The target is a DUF192 domain-containing protein from Aliidiomarina.

Target sequence: MAIVTVVSPLGLPTQPLQGVVVAAGVIARLRGWFGYQQRQDINAIWLARTRCIHTIAMRMPIDLVWMDKNGVCIRVEHKVSPDSLCWCGKACQVLELRCKQLTVQPGDQCIIHHTQG

Starting nanobody (VHH), numbered sequentially along its chain: QVQLQESGGGLVQAGGSLRLSCTYSGQISSIYYVGWFRQAPGKERETVATIVLDTDITQYADAVKGRFTISRDNAKDTVYLEMNSLKPEDTAVYYCASQNPRRLYLNFDNWGQGTQVTVSS

Modelled complex:
Amino acid sequence: MAIVTVVSPLGLPTQPLQGVVVAAGVIARLRGWFGYQQRQDINAIWLARTRCIHTIAMRMPIDLVWMDKNGVCIRVEHKVSPDSLCWCGKACQVLELRCKQLTVQPGDQCIIHHTQG
Amino acid sequence: QVQLQESGGGLVQAGGSLRLSCTYSGQISSIYYVGWFRQAPGKERETVATIVLDTDITQYADAVKGRFTISRDNAKDTVYLEMNSLKPEDTAVYYCASQNPRRLYLNFDNWGQGTQVTVSS
């Protein structure tokens, strides 16, 4: 699993988030949170190369952080309901979070740190 | 490397306005964030406003929100800070700085020499 750090260009305190799963493949990105919803150690899914997502068959709402190629937040959507389709045409990747895990503003940078081993 | 030059500082009465300019040159493709910073005598340097050059997304310190506007002109390789409703506590040396996203943790690593802004009561 990975760790995400949210860094403010204003110099506000950074926000770490543990328990991040990286979804890079087509099947992993299509799956999203499916199979992970009951895992208490998983807080977020980072979807690589993604600008459109769905919440079909979800049993919980999620927050979305849409990011450019450098991980800089473009837009945040809060409490996205199950059975939704969402997109951000400018996005290159997206972080799908359990609600209220992070406070991210457009312009903040999300930095992913892969755990070694 | 990237070189930055500030201009537009000066003396202004409280309630007045100034526009600062930051012109950048050199390896412009390495510039991702541009920020305005200020340092008053005896105080630590603080961030005033930032802009992401690709998307024009901006952030402002609480103390200047609603009074200052950061913007840019792509044709002139220039970032502006429009300062309105100036207060004596805005008196400081203002610096512009740039950050390359390939550096870790928003490290602003190219700095201008600064321009003095003085707001009299």
């Amino acid at each position: 699993m990975a760790i995400v750090t949210v860094v403010s260009p204003l110099g506000l305190p950074t926000q770490p988030l543990q328990g991040v799963v990286v979804a890079a493949g087509v099947i992993a990105r299509l799956r999203g949170w499916f199979g992970y919803q009951q895992r208490q150690d998983i807080n977020a899914i980072w979807l690589a190369r993604t600008r459109c997502i769905h919440t079909i068959a979800m049993r919980m709402p999620i927050d979305l952080v849409w990011m450019d190629k450098n991980g800089v937040c473009i837009r945040v959507e809060h409490k996205v309901s199950p059975d939704s389709l969402c997109w951000c045409g400018k996005a290159c990747q997206v972080l799908e979070l359990r609600c209220k895990q992070l406070t991210v503003q457009p312009g903040d940078q999300c930095i992913i740190h892969h755990t070694q081993g | 490397q990237v070189q930055l030059q500030e201009s537009g500082g000066g003396l202004v009465q409280a309630g007045g306005s100034l526009r600062l300019s930051c012109t950048y040159s050199g390896q412009i493709s390495s510039i991702y964030y541009v920020g305005w910073f200020r340092q008053a005598p005896g105080k630590e340097r603080e961030t005033v406003a930032t802009i992401v050059l690709d998307t024009d997304i901006t952030q402002y310190a609480d103390a200047v929100k609603g009074r200052f506007t950061i913007s840019r002109d792509n044709a002139k390789d220039t970032v502006y800070l429009e300062m309105n409703s100036l207060k004596p506590e805005d008196t400081a040396v203002y610096y512009c700085a740039s950050q390359n996203p390939r550096r870790l943790y928003l490290n602003f690593d190219n700095w201008g020499q600064g321009t003095q802004v003085t707001v009299s009561s």

Every structure here is a model, and every statement about binding is a prediction computed from that model, with nothing measured.

Candidate 1 is Y33F/P101R/R102F, and computed binding goes down sharply. In the starting binder, Y33 rests against target P9 and V72 and hydrogen bonds to the backbone of target G107. Binder P101 touches target N70, while R102 has no consistent partner. The variant cannot be placed reliably, so its contacts are unknown. Removing the tyrosine hydroxyl is one possible cause, but the two CDR3 changes may contribute.

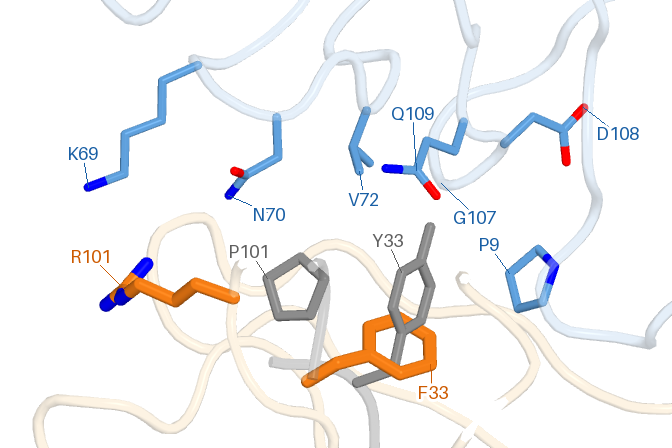
Y33F and P101R near target P9, N70, V72 and G107, with old side chains in gray, new ones in orange and target residues in blue. Only one of the repeated predictions is pictured each time, with dashes for its possible hydrogen bonds; some don't hold up in repeat predictions, and the text doesn't count them.

With candidate 2, Y32S/P101L, computed binding holds about level. Binder Y32 hydrogen bonds to target D68 and lies against N70 and V72, whereas serine only grazes N70. Leucine keeps the proline's contact with target N70. Binder Y33 and V52 gain packing on target G107 and V72, respectively, but binder D54 comes close to the likewise negative target D68. Gains and losses may cancel, and the start remains the best design so far.

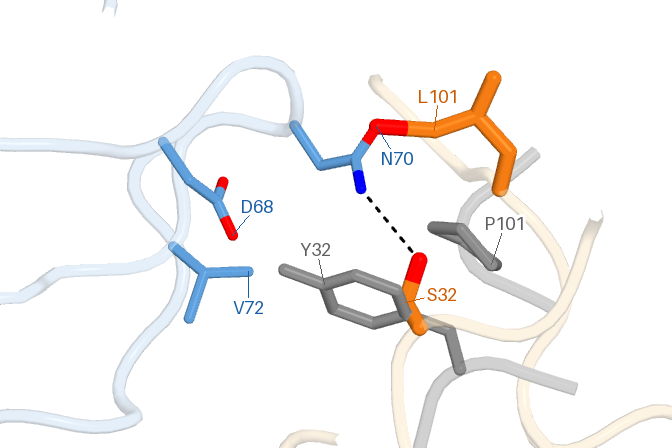
Y32S and P101L with target D68, N70 and V72.

Candidate 3, T50Y/I57W/L106Y, sends computed binding far down. Originally, binder T50 meets target P9, I57 meets target P106, and L106 covers target V7 and P9. With three large aromatics in their place, no dependable pose emerges, perhaps because the space around these prolines is too tight.

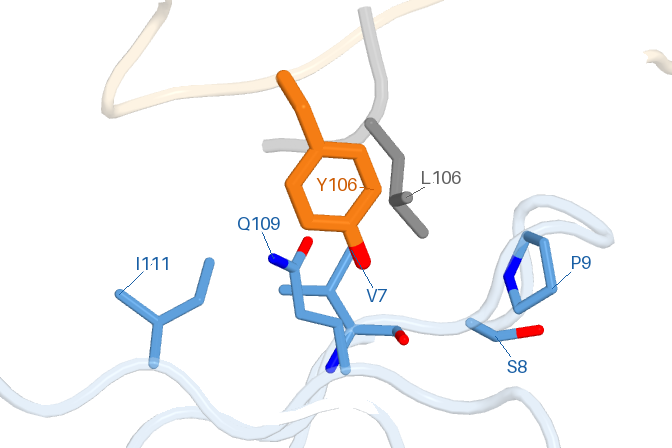
L106Y laid onto the earlier design's pose, near target V7, P9 and Q109.

For candidate 4, Y33I/T50M/I57R, computed binding drops steeply. Isoleucine cannot make the side-chain hydrogen bond to target G107, and longer residues replace those against target P9 and P106. The model finds no convincing arrangement, leaving both the missing bond and crowding as possible causes.

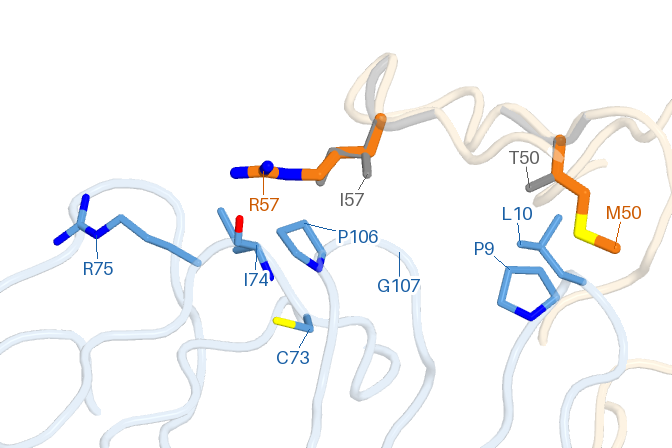
I57R and T50M laid onto the earlier design's pose, near target P9, L10 and P106.

Candidate 5 carries T50K/L106R, and computed binding goes down by a wide margin. Both original side chains touch target P9, and L106 also touches target V7. The new pose is uncertain, but this nonpolar patch would plausibly offer little compensation for burying two positive charges.

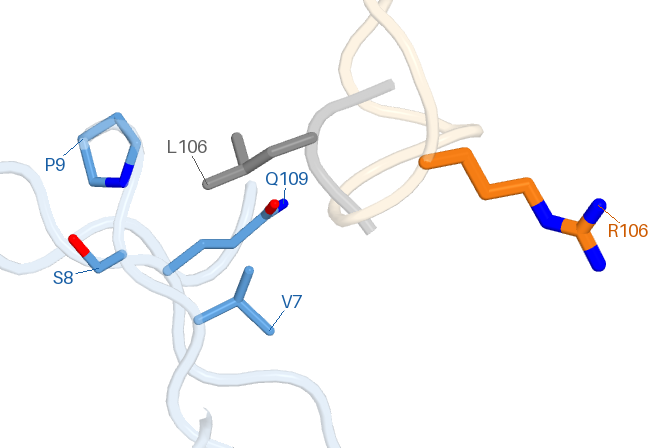
L106R laid onto the earlier design's pose, beside target V7, P9 and Q109.

In candidate 6, Y105L/L106G, computed binding goes down. Binder Y105 lies against target H113, while its replacement only brushes target V7. Glycine at 106 gives up the packing on target V7 and P9. New contacts from binder T47 to target P9 and from binder L104 to target I111 apparently do not make up the loss.

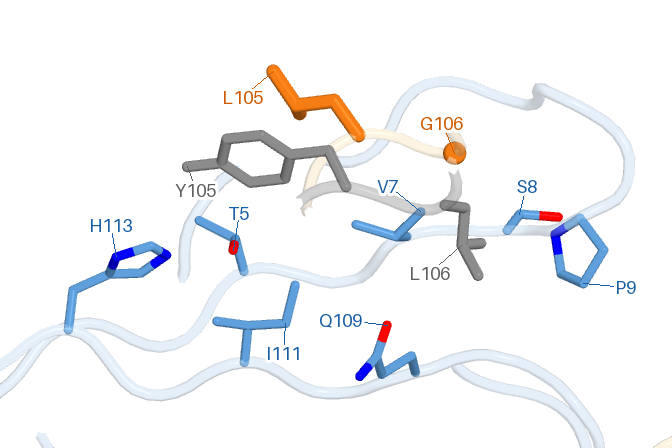
Y105L and L106G with target V7, P9, I111 and H113.

Candidate 7, Y33F/Y105V, takes computed binding down sharply. The changes remove the hydroxyl that can bond to target G107 and the ring that meets target H113, and the complex is no longer modelled with confidence. Y33F is shared with candidate 1, which casts suspicion on it without isolating it.

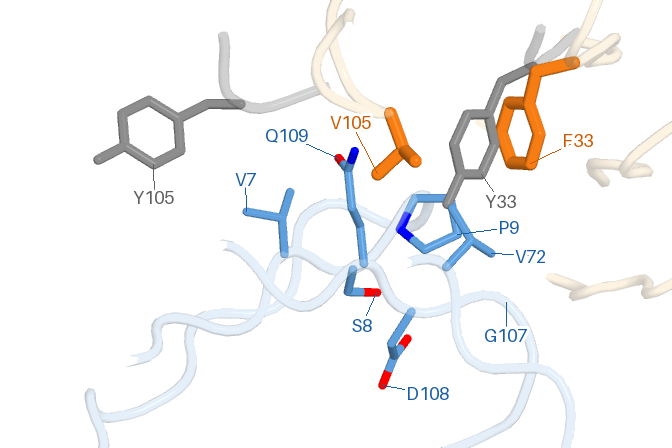
Y33F and Y105V with target V7, P9, V72 and G107.

Candidate 8 combines Y33Q/Y105E/L106D, and computed binding falls a long way. Polar or acidic side chains replace three that pack against target V7, P9, V72 and H113. No trustworthy pose shows where they go, though aspartate seems a poor match for the nonpolar surface that binder L106 covers.

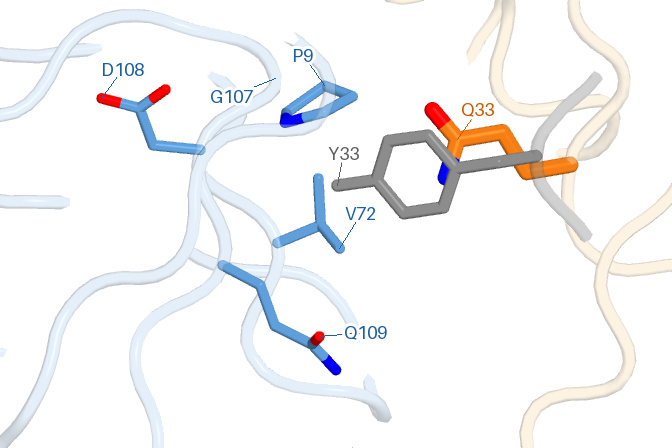
Y33Q near target P9, V72 and G107.

With Y33M/Y105K, candidate 9, computed binding goes down. Methionine only skims target P9 and loses the tyrosine's bond to target G107. Lysine at 105 lies against target V7 instead of H113, and binder L106 trades target P9 for Q109. A looser hold around target P9 is a reasonable explanation.

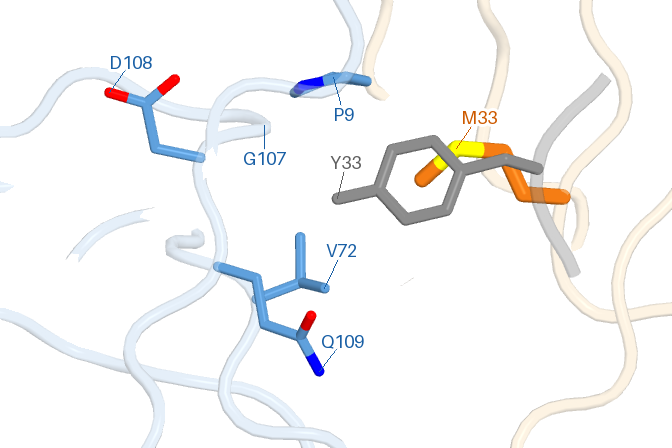
Y33M near target P9, V72 and G107.

Candidate 10 is Y32F/Y33F, and computed binding drops heavily. Both rings remain, and only the hydroxyls are removed from the tyrosines that bond to target D68 and G107, yet the binder has no reliable placement. Since candidate 2 tolerates losing binder Y32, the hydroxyl of Y33 looks like the more important one.

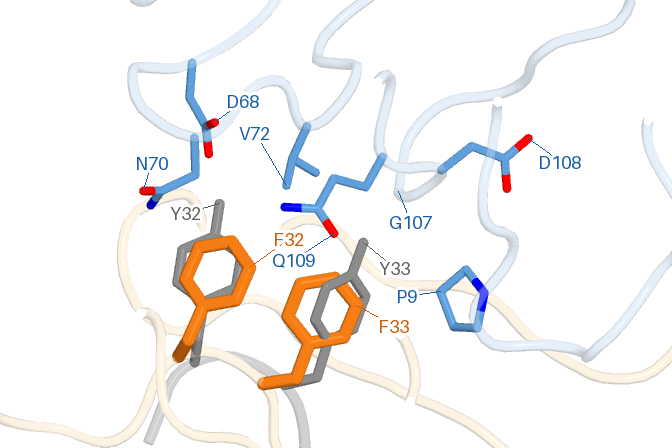
Y32F and Y33F with target P9, D68, V72 and G107.

For candidate 11, Y32E/T50R/L106M, computed binding goes far down. Glutamate puts a negative charge where tyrosine bonded to the acidic target D68, while arginine and methionine replace two contacts with target P9. The resulting geometry is unclear. Every enlargement of binder T50 so far accompanies a large loss, though always alongside other changes.

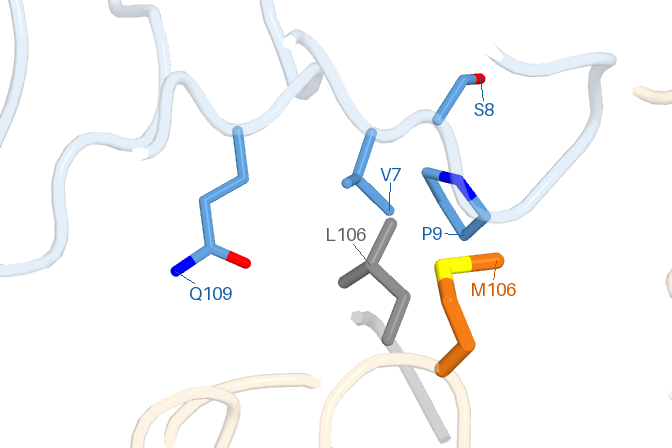
L106M beside target V7, P9 and Q109.

Candidate 12, Y33M/P101V/F108V, lowers computed binding greatly. Besides binder Y33, it replaces the proline against target N70 and a phenylalanine that just reaches target P9, and no credible pose results. The loss exceeds that of candidate 9, which also has Y33M, so the accompanying changes probably matter too.

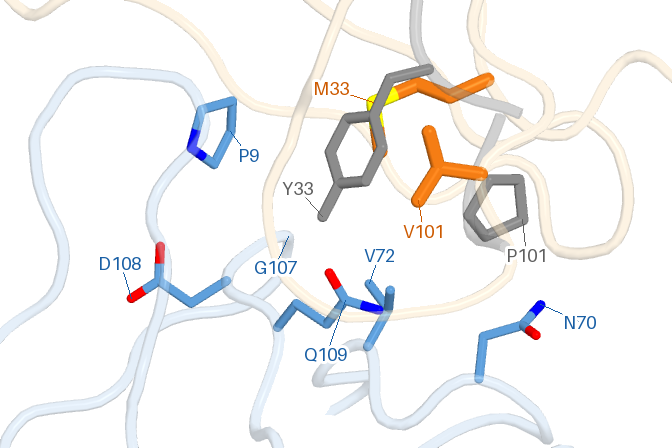
Y33M and P101V with target P9, N70, V72 and G107.

Candidate 13 makes Y32S/Y33F/Y105R, and computed binding again goes down steeply. The tyrosines that meet target D68, G107 and H113 are all replaced, and the new contacts cannot be assigned. Y32S is tolerated in candidate 2, which points toward Y33F, Y105R or the combination.

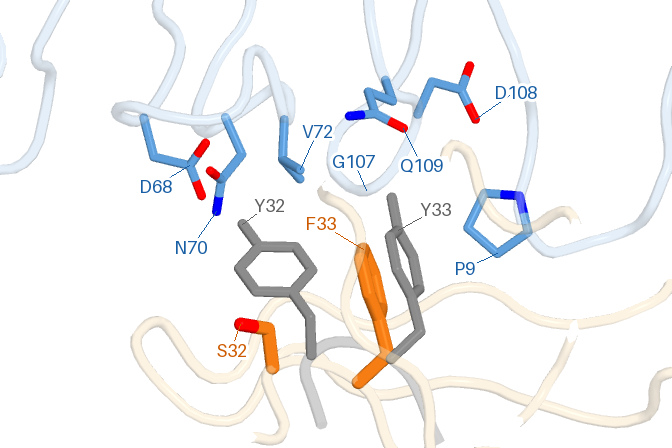
Y32S and Y33F near target P9, D68, N70 and G107.

Candidate 14, Y32D/F108Y, leaves computed binding essentially unchanged. Aspartate loses the contacts with target D68 and V72 and only brushes N70. Tyrosine at 108 grazes target P9, much as phenylalanine does. Binder Y32 again appears replaceable, but neither change is kept, and the start is still the best design so far.

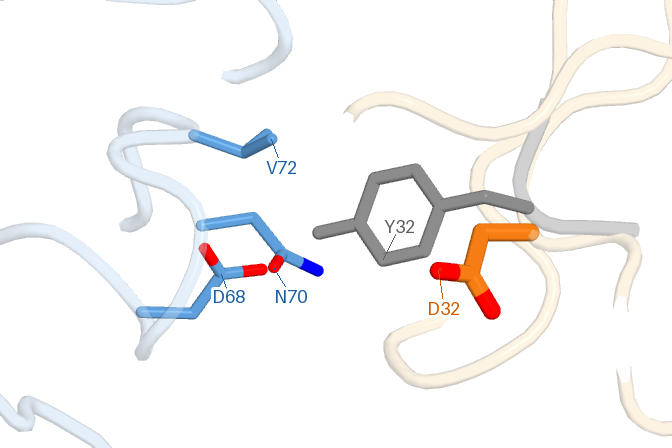
Y32D with target D68, N70 and V72.

With candidate 15, Y32R/Q59V/Y105N, computed binding falls sharply. Binder Q59 lies against target P9 and L10 and hydrogen bonds to target D108 and the P106 backbone. Valine is shorter and has no polar group for those bonds. That could explain the loss, although an unresolved pose and two other changes leave the cause open.

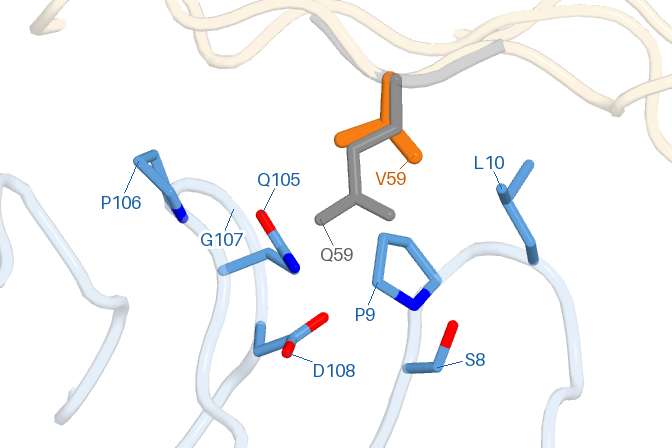
Q59V among target P9, L10, P106 and D108.

Candidate 16 is T55Y/P101L/F108Y, and computed binding goes up. In CDR2, T55 has no consistent partner, but the longer tyrosine reaches target D68, packing against it and forming a hydrogen bond. Binder L101 maintains the contact with target N70, which binder Y32 now loses. Binder Y108 turns a glancing contact into a hydrogen bond to the backbone of target P9.

P101L and F108Y each appear earlier without a gain, making T55Y an appealing explanation. However, both were then paired with a change at Y32, and Y108 lacked this bond, so the credit cannot be divided. All three changes carry forward in the new best design so far.

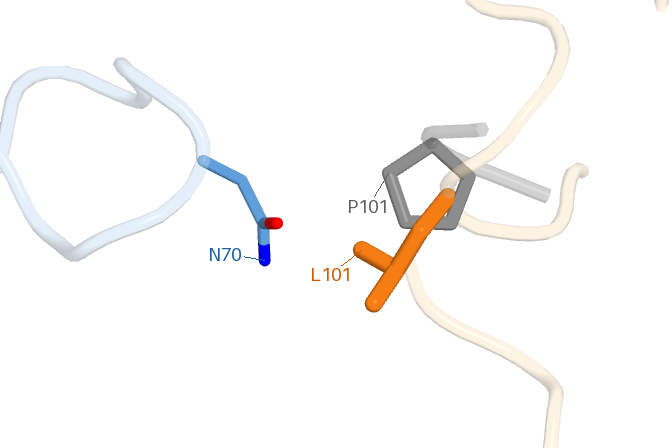
P101L beside target N70.

Candidate 17 adds Y33F/I57V to that design, and computed binding goes down sharply. Binder Y33 again loses its means of bonding to target G107, and the side chain against target P106 shortens by one carbon. No well-defined pose remains, suggesting that the added bonds elsewhere cannot stand in for these contacts.

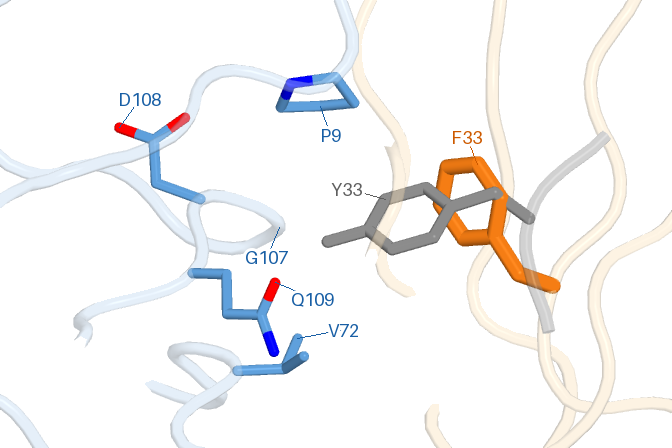
Y33F near target P9, V72 and G107.

With candidate 18, Q99I/L104G, computed binding goes up. Binder L104 only grazes target V7, whereas G104 hydrogen bonds through its backbone to target Q109. Binder L106 also gains packing against that glutamine. Glycine's small size and flexibility may let CDR3 settle closer. Position 99 has no consistent target contact before or after, so contacts do not explain any part it plays. Both changes join the best design so far.

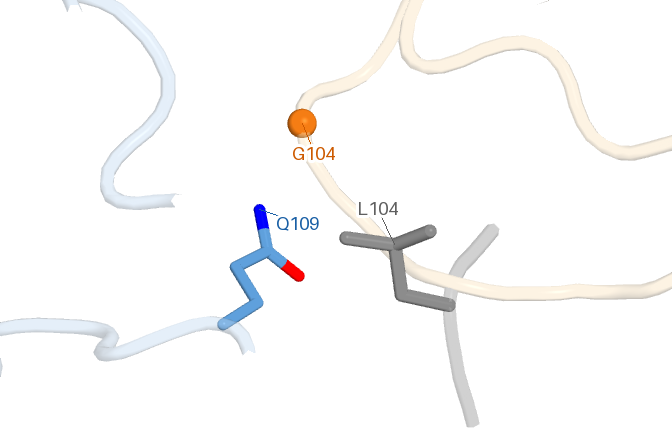
L104G beside target Q109, with the old binder laid onto the new pose.

Candidate 19, Y32R/L101F/L106N, brings computed binding down. Arginine loses the tyrosine's contacts with target D68 and V72, while phenylalanine still meets target N70. Asparagine at 106 hydrogen bonds to target Q109 but gives up leucine's packing on target V7, P9 and Q109, and the bond from binder G104 disappears. The new polar contact seems a poor trade for these losses, and the changes are not kept.

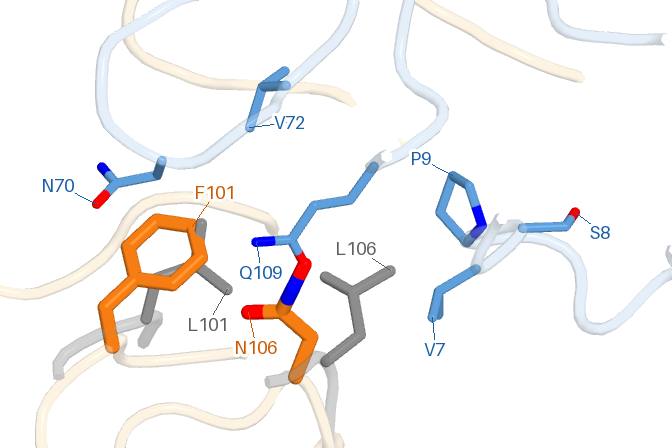
L106N and L101F with target V7, P9, N70 and Q109.

The best design overall is candidate 18, which differs from the start by T55Y/Q99I/P101L/L104G/F108Y. Its computed binding is far above that of the start, and its interface is predicted with moderate confidence.

Final sequence: QVQLQESGGGLVQAGGSLRLSCTYSGQISSIYYVGWFRQAPGKERETVATIVLDYDITQYADAVKGRFTISRDNAKDTVYLEMNSLKPEDTAVYYCASINLRRGYLNYDNWGQGTQVTVSS

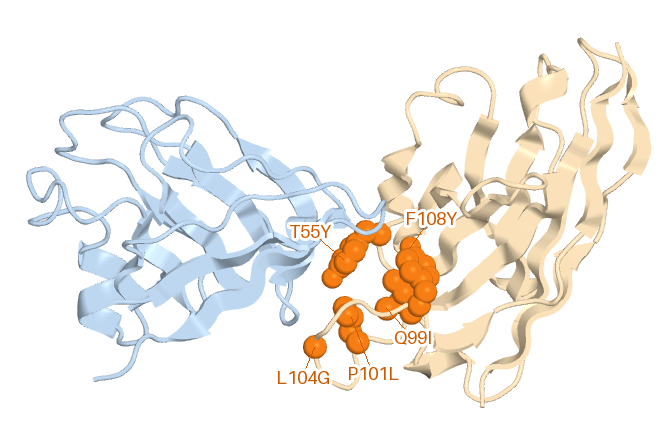
The whole final complex, with the target in pale blue, the binder in pale orange and the side chains that differ from the start as orange spheres.

For this target, the predictions favor a binder that surrounds target P9 with close packing and hydrogen bonds to the nearby backbone. Binder Y33 does both, meeting target P9 and V72 and bonding to G107. Every candidate that replaces it loses computed binding, although none changes it alone. The favored design also keeps a small threonine at binder position 50, leucine at 106 over target V7 and P9, and isoleucine at 57 against target P106. Binder Q59 supplies an amide for target Q105, D108 and the P106 backbone, and framework T47 packs against and bonds to target L10.

Around this core, the predictions favor two sets of changes. One puts tyrosines at binder 55 and 108, reaching target D68 and K90 and the P9 backbone, with leucine at 101 against target N70. The other puts glycine at binder 104, bonding through its backbone to target Q109, along with isoleucine at 99, whose role is unexplained. Binder position 32 appears more forgiving than its neighbor. With the caution that all changes come in groups, the predictions argue against removing the Y33 hydroxyl or the Q59 amide, putting bulky or charged residues at 50, and replacing L106 or Y105 in the binder.